# Designing a minibinder against a four-helix bundle copper-binding protein

The target is a four-helix bundle copper-binding protein from Bacteroidota.

Target sequence: MNREACIEACLACVKTCEACVTNCVTKSGHEMDRTKCIQLCRDCAEVCTTCARLCARDSDFALDMCRMCAEVCKACAEECEKHATHGDEVCARCAEACQYCAEVCENMAVAA

Starting binder sequence: MSPSEEALAKFRKLADKFMKATRALRKGDDPDNAEALREYIRASREILEYEPEVLEFVERQEREAAQ

Backbone model:
Amino acid sequence: MNREACIEACLACVKTCEACVTNCVTKSGHEMDRTKCIQLCRDCAEVCTTCARLCARDSDFALDMCRMCAEVCKACAEECEKHATHGDEVCARCAEACQYCAEVCENMAVAA
Amino acid sequence: MSPSEEALAKFRKLADKFMKATRALRKGDDPDNAEALREYIRASREILEYEPEVLEFVERQEREAAQ
Repeated sequence: MNREACIEACLACVKTCEACVTNCVTKSGHEMDRTKCIQLCRDCAEVCTTCARLCARDSDFALDMCRMCAEVCKACAEECEKHATHGDEVCARCAEACQYCAEVCENMAVAA
Repeated sequence: MSPSEEALAKFRKLADKFMKATRALRKGDDPDNAEALREYIRASREILEYEPEVLEFVERQEREAAQ
């Protein structure tokens, strides 16, 4: 049950984070520095991909991966929220998905 | 230490370093502090470069368990 929710949340996070990377690269440069947002979204997508795969495979590494995933998703959500408050809807969706993914992954890690 | 225990221990060390660097980046008392970002990028590179080895190890365990 928890692993299925974790997998679904991680895959949704991958989708929104990849969209957010492109969005931030397109808007990067002059008015707002998006370096942290780009870096965190790229890492979040990679970490969430591996997390979903390990959870689906019932791996011994899954819980440790969930701890990593929760931490980077929290950081990503906070960074994306900064841009969301300035009207960036792509970042708003990414922040929402990352916040939910962090909660799901954290619940997985604590239950262990 | 078995190969499984060694792989997990290495993963945990890199993951702990990554999580510590991520938390430091989040706290950002100085948003222009390049040191925190540089440490985050270094820690992230180390763990993400190791992930393919983790997946390869998991596949080997599955093959051995299927015998």

All structures, and all gains, losses or ties in binding, are computed rather than measured.

## 1. What does Thr22→Val do in the binder's first helix?

Result: The mutation is predicted to weaken binding, so the starting design remains the parent sequence. Thr22 rests against the target's Glu71, whereas the valine design cannot be placed reliably. Valine is similar in size but lacks the hydroxyl, which may suit this charged neighbour.

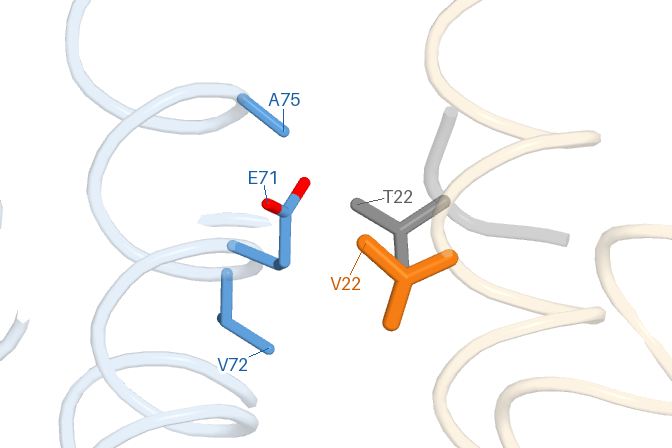
Thr22→Val near target Glu71, Val72 and Ala75, with the old side chain gray, the new one orange and target residues blue. Only one of the repeated predictions is pictured each time, with dashes for its possible hydrogen bonds; the text counts only contacts that most of the models share.

## 2. How does Glu51→Met in the second helix affect binding?

Result: The modelled interaction gets much stronger, and this design becomes the parent sequence. Glu51 hydrogen-bonds to target Thr50 but sits near the like-charged Glu46. Methionine instead nestles against target Val47, Thr50 and Met65. Relief of repulsion and added nonpolar contact probably outweigh the lost hydrogen bond.

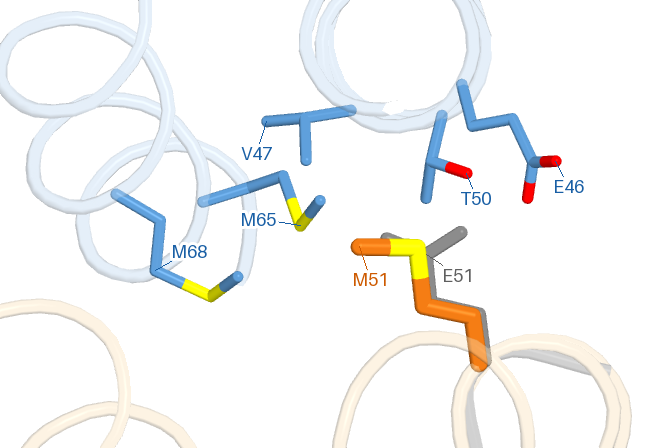
Glu51→Met among target Glu46, Val47, Thr50, Met65 and Met68.

## 3. What follows from Pro31→Glu with Gln61→Glu?

Result: Predicted affinity is about the same, and neither mutation is kept. Binder position 31, in a loop, makes no lasting target contact with either side chain. In the second helix, Gln61 only grazes target Phe61, while its replacement lies near the target's negative Asp60, with no evident net penalty for the pair.

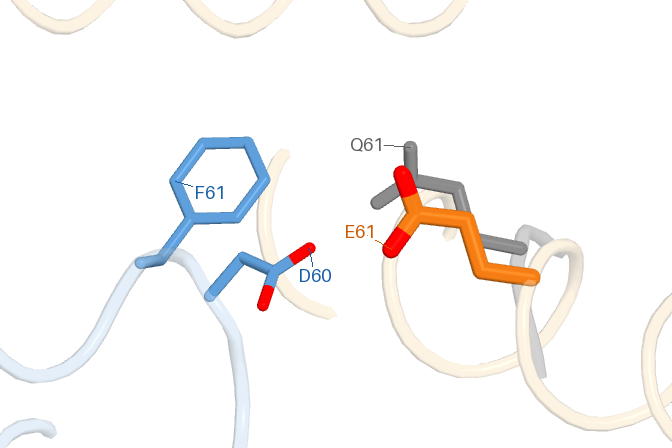
Gln61→Glu beside target Asp60 and Phe61.

## 4. What is the effect of Leu48→Ala?

Result: This mutation is expected to reduce affinity sharply and is dropped. Leu48, in the second helix, lies against target Asp43 and Glu46; with alanine, no dependable binding arrangement emerges. Even acidic side chains have carbon stems that a leucine can cover, and alanine is probably too short to do so.

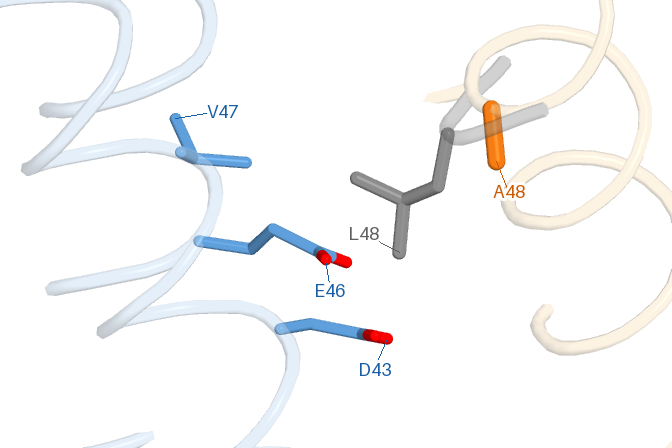
Leu48→Ala with target Asp43, Glu46 and Val47.

## 5. How does a design with Ala15→Met and Tyr40→Met fare?

Result: Binding is predicted to weaken greatly, and the parent sequence stays. Binder position 15 touches target Met68 before and after. Tyr40, in the second helix, contacts target Gln39, Leu40 and Asp43 and hydrogen-bonds to the last, whereas Met40 meets Ala75 in a shifted complex.

Binder Phe18 and Leu48 gain contacts with target Glu71 and Val47, respectively, but binder Phe11 and Met19 leave target Met68, and binder Arg23 stops resting against Glu71. Either losing the tyrosine or adding bulk at position 15 could cause the shift.

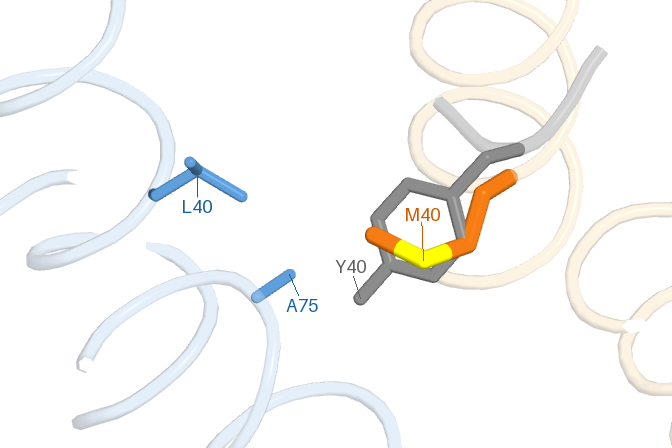
Tyr40→Met with target Leu40 and Ala75, the old binder overlaid on the new pose.

## 6. What does Ser4→His do near the binder's N-terminus?

Result: It is expected to enhance affinity and joins the parent sequence. Ser4 has no stable partner, but histidine lies against target Asp60 and hydrogen-bonds to it. The longer polar side chain seems to bridge a gap that serine cannot. Elsewhere, binder Leu55 gains contact with target Arg53.

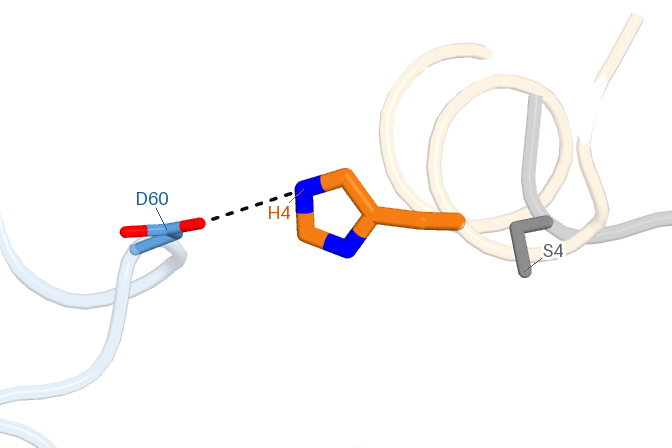
Ser4→His next to target Asp60.

## 7. How does the interaction respond to Glu62→Arg?

Result: The modelled interaction gets weaker, so Glu62 stays. This glutamate, late in the second helix, forms a salt bridge with target Arg57. Arginine puts two positive charges together, likely turning attraction into repulsion. A new contact between binder Leu55 and target Thr50 does not appear to compensate.

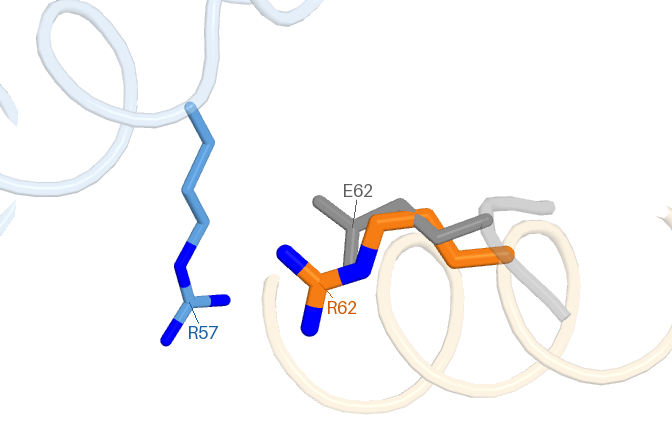
Glu62→Arg beside target Arg57.

## 8. What happens with Ile47→Thr and Leu55→Ser?

Result: A large drop in affinity is predicted, and both second-helix mutations are discarded. Position 47 still touches target Met68. Leu55 sits against target Arg53 and Leu54, while serine only brushes Arg53 and Arg57.

Binder Ala7 and Leu8 pick up target Phe61 and Asp60, respectively, but binder Val58 loses target Ser59, and binder Arg12 nears the target's positive Arg67. Reduced nonpolar coverage is a plausible cause, though neither mutation is tested alone.

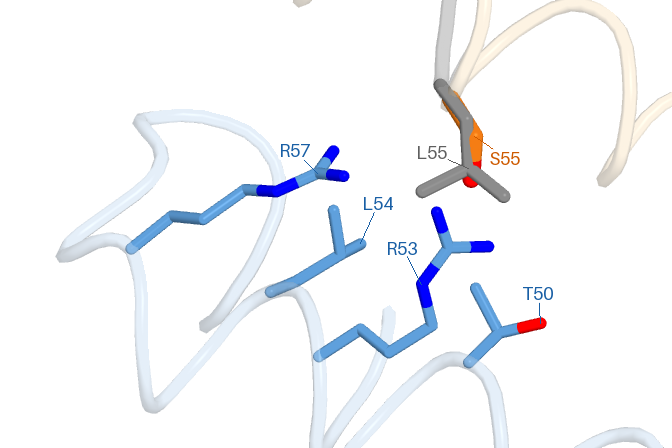
Leu55→Ser with target Thr50, Arg53, Leu54 and Arg57.

## 9. What happens with Leu8→Met and Ile47→Met?

Result: The pair is predicted to strengthen binding, and both are carried forward. In the first helix, Met8 keeps leucine's contact with target Phe61 and adds Asp60. Met47, like isoleucine, meets target Met68.

Binder Phe18, Met51 and Leu55 gain target Val47, Glu46 and Thr50, respectively, while binder Phe11 loses Met68. Flexible methionines may let the helices settle more closely, but the credit belongs to the pair.

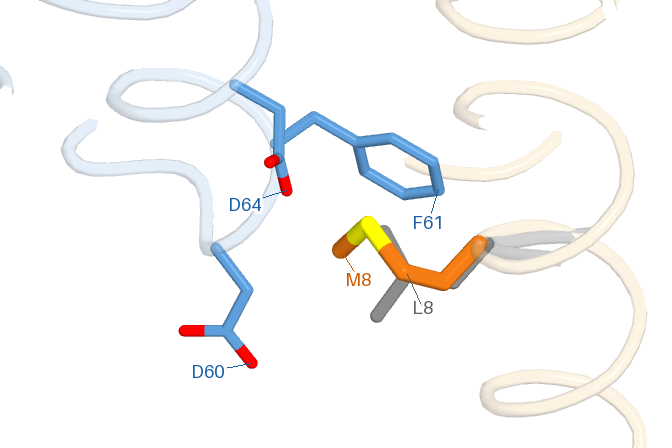
Leu8→Met near target Asp60, Phe61 and Asp64.

## 10. What comes of combining Ala15→Met with Tyr40→Leu?

Result: This design is expected to reduce affinity greatly and is set aside. In the parent sequence, Ala15 touches target Met68, and Tyr40 engages target Gln39, Leu40 and Asp43. The new design has no reliable placement. Leucine, like methionine, cannot reproduce tyrosine's hydrogen bond to Asp43, but both designs that replace Tyr40 also carry Met15, so crowding there remains an equally possible cause.

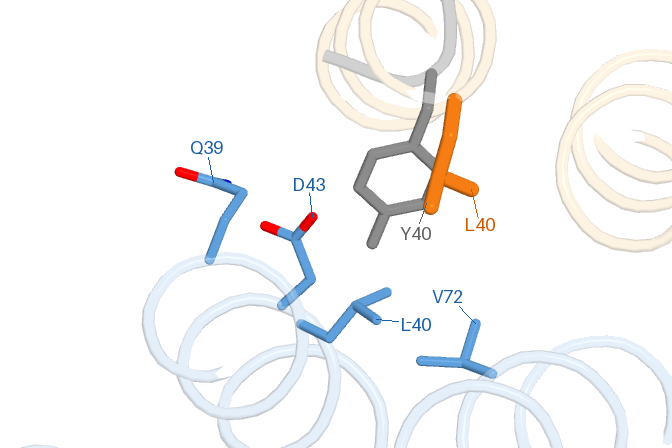
Tyr40→Leu with target Gln39, Leu40, Asp43 and Val72.

## 11. How does Leu37→Phe affect the interface?

Result: Modelled binding is essentially unchanged, and the parent sequence retains Leu37. This second-helix leucine skims target Lys36, whereas phenylalanine lies across Thr35, Lys36 and Gln39. Meanwhile, binder Ser44 loses its hydrogen bond to target Asp43. Broader contact at one position need not improve the whole design.

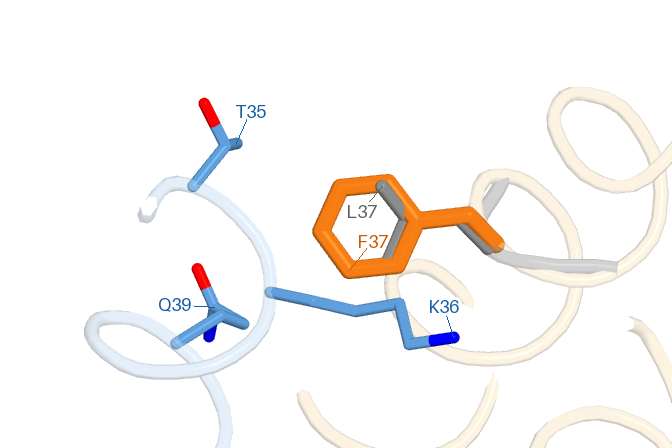
Leu37→Phe beside target Thr35, Lys36 and Gln39.

## 12. What do Met19→Arg and Val58→Thr do together?

Result: They are predicted to weaken binding, and neither is kept. Met19, in the first helix, contacts target Arg67, Met68 and Glu71; arginine retains only the latter two. Val58, in the second, touches target Ser59 and Phe61; threonine hydrogen-bonds to Ser59 but leaves Phe61.

Binder Val54 gains target Leu54, and binder Gln61 hydrogen-bonds to the target backbone at Asp58 and Asp60. However, the contacts that binder Phe18, Met51 and Leu55 gain in design 9 disappear. The added hydrogen bonds apparently fail to repay the lost packing.

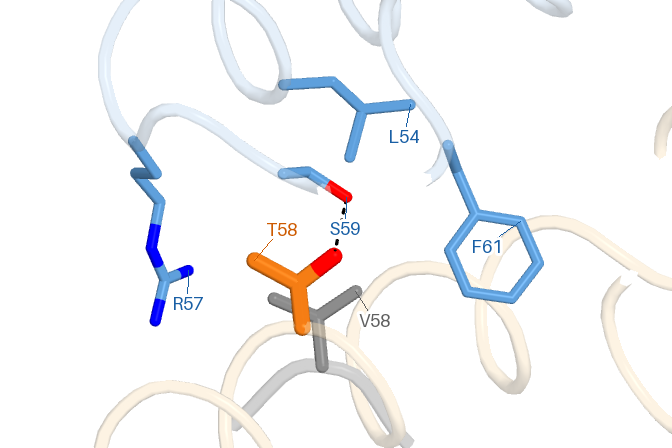
Val58→Thr among target Leu54, Arg57, Ser59 and Phe61.

## 13. How does a design with Phe18→Val and Arg26→Val fare?

Result: The modelled interaction gets far weaker, leaving the parent sequence in place. Both positions lie in the first helix. Phe18 covers the target's nonpolar Val47, Met68 and Val72. Arg26 forms salt bridges with target Glu71 and Glu78 and runs along Lys74 and Ala75. With the valines, no trustworthy complex is predicted, which could reflect the missing ring, the missing charge or both.

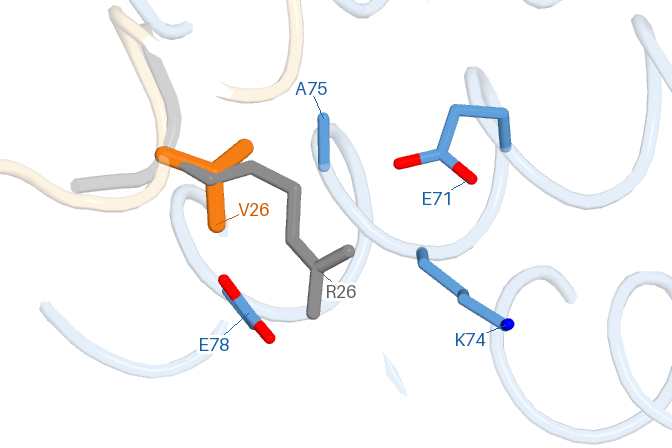
Arg26→Val with target Glu71, Lys74, Ala75 and Glu78, the variant overlaid on the earlier design's pose.

## 14. What follows from Ala7→Tyr with Gly28→Ala?

Result: These mutations are expected to enhance affinity, and both enter the parent sequence. Ala7, in the first helix, hardly reaches target Phe61, whereas tyrosine rests against it. In the loop, Gly28 grazes target Lys36, and alanine has no persistent contact.

The backbone of binder Leu25 gains a hydrogen bond to Lys36, while binder Met8 loses target Asp60. Aromatic contact and a subtly adjusted loop could each contribute.

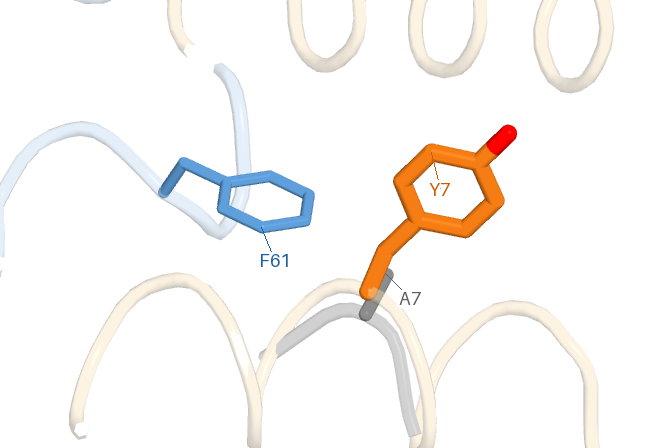
Ala7→Tyr next to target Phe61.

## 15. What is the effect of Phe57→Leu?

Result: Predicted affinity falls, so the binder keeps Phe57. Both side chains reach target Phe61 from the second helix, and binder His4 even gains packing against target Asp60 and Phe61. The contacts alone do not explain the decline, although a ring may fit Phe61 better than leucine does.

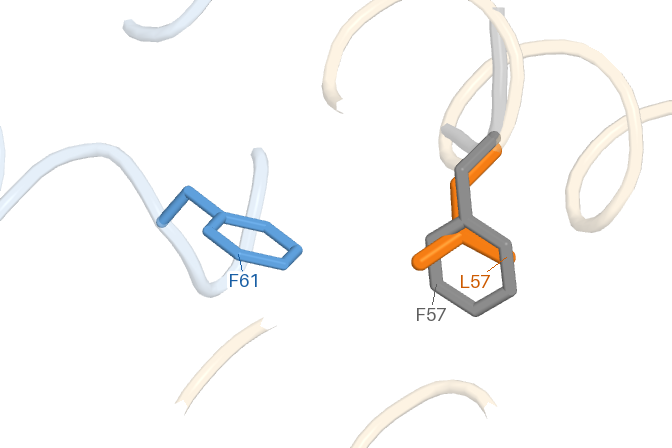
Phe57→Leu beside target Phe61.

## 16. How does the interaction respond to Ser44→Ala?

Result: Affinity is expected to stay about level, and the mutation is not adopted. Ser44, in the second helix, hydrogen-bonds to target Asp43, which alanine scarcely touches. That bond seems dispensable, perhaps because binder Tyr40 also supplies one to Asp43.

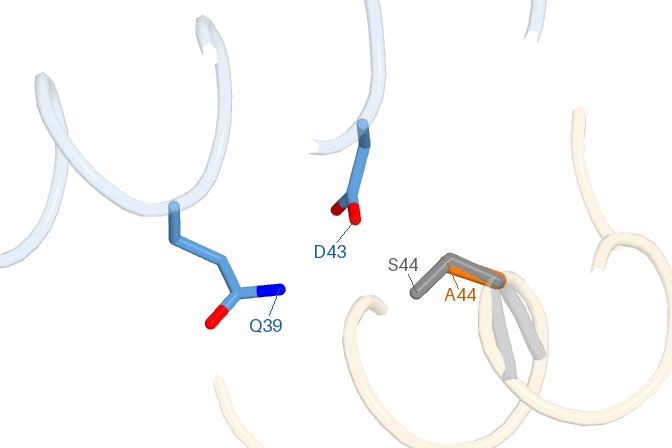
Ser44→Ala near target Gln39 and Asp43.

## 17. What do Val54→Ala and Leu55→Glu do together?

Result: They are predicted to weaken binding substantially, and the parent sequence stands. Binder position 54 still touches target Phe61 as alanine. Leu55 contacts target Thr50, Arg53 and Leu54; glutamate touches and hydrogen-bonds to Thr50 and forms a salt bridge with Arg53, but loses Leu54.

Binder His4 gains packing against target Asp60, while binder Tyr7 and Ala15 lose target Phe61 and Met68, respectively. As in design 8, sacrificing nonpolar bulk seems costly, though Leu55 is never changed alone.

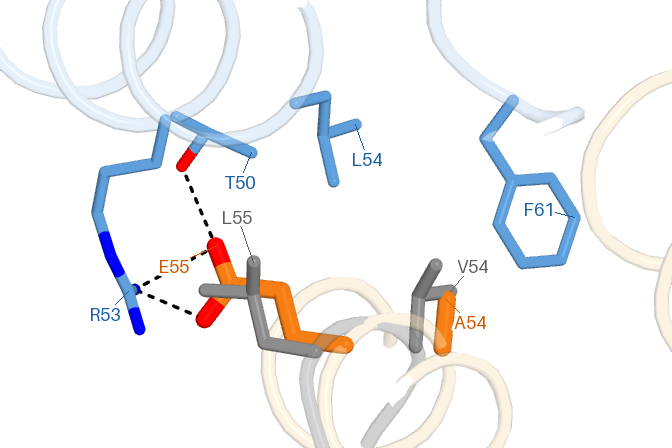
Leu55→Glu and Val54→Ala with target Thr50, Arg53, Leu54 and Phe61.

## The best design

Design 14 is the best overall, with a confidently modelled interface and much stronger predicted binding than the start. It carries Ser4→His, Ala7→Tyr, Leu8→Met, Gly28→Ala, Ile47→Met and Glu51→Met.

Final binder sequence: MSPHEEYMAKFRKLADKFMKATRALRKADDPDNAEALREYIRASREMLEYMPEVLEFVERQEREAAQ

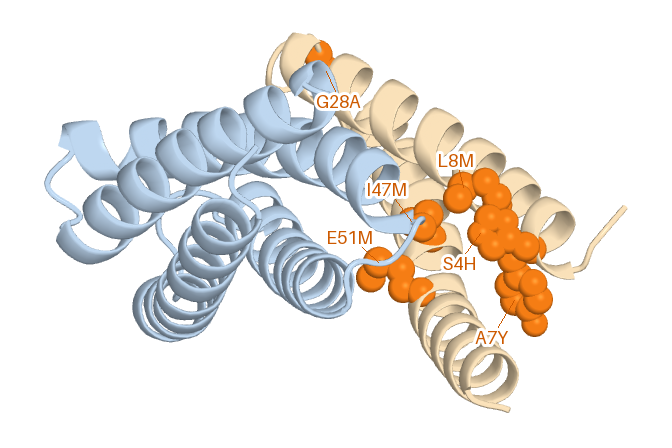
The final complex, with the target pale blue, the binder pale orange and side chains that differ from the start as orange spheres.

## What this target wants from a binder

The predictions favor broad nonpolar coverage from both helices. The clearest gain comes from methionine at binder position 51, replacing an acid near target Glu46. Around target Phe61, the favored binder has aromatic Tyr7, Phe11 and Phe57 alongside Met8, Val54 and Val58. Target Met68 is covered by binder Ala15, Phe18, Met19 and Met47, and leucines at binder positions 48 and 55 extend the contact surface.

Around this core, the predictions favor matched polar partners: binder His4 with target Asp60, Glu62 with target Arg57, and Thr22 beside target Glu71. Binder Tyr40 at target Asp43 and binder Arg26 at target Glu71 and Glu78 also look worth keeping, though that evidence comes from paired mutations.

They disfavor a positive charge at binder position 62, valine at 22, alanine at 48 and leucine at 57. Paired mutations also caution against enlarging position 15, shrinking 18 or 54, and making 19, 47, 55 or 58 polar. The changes tried at 31, 37, 44 and 61 make little predicted difference.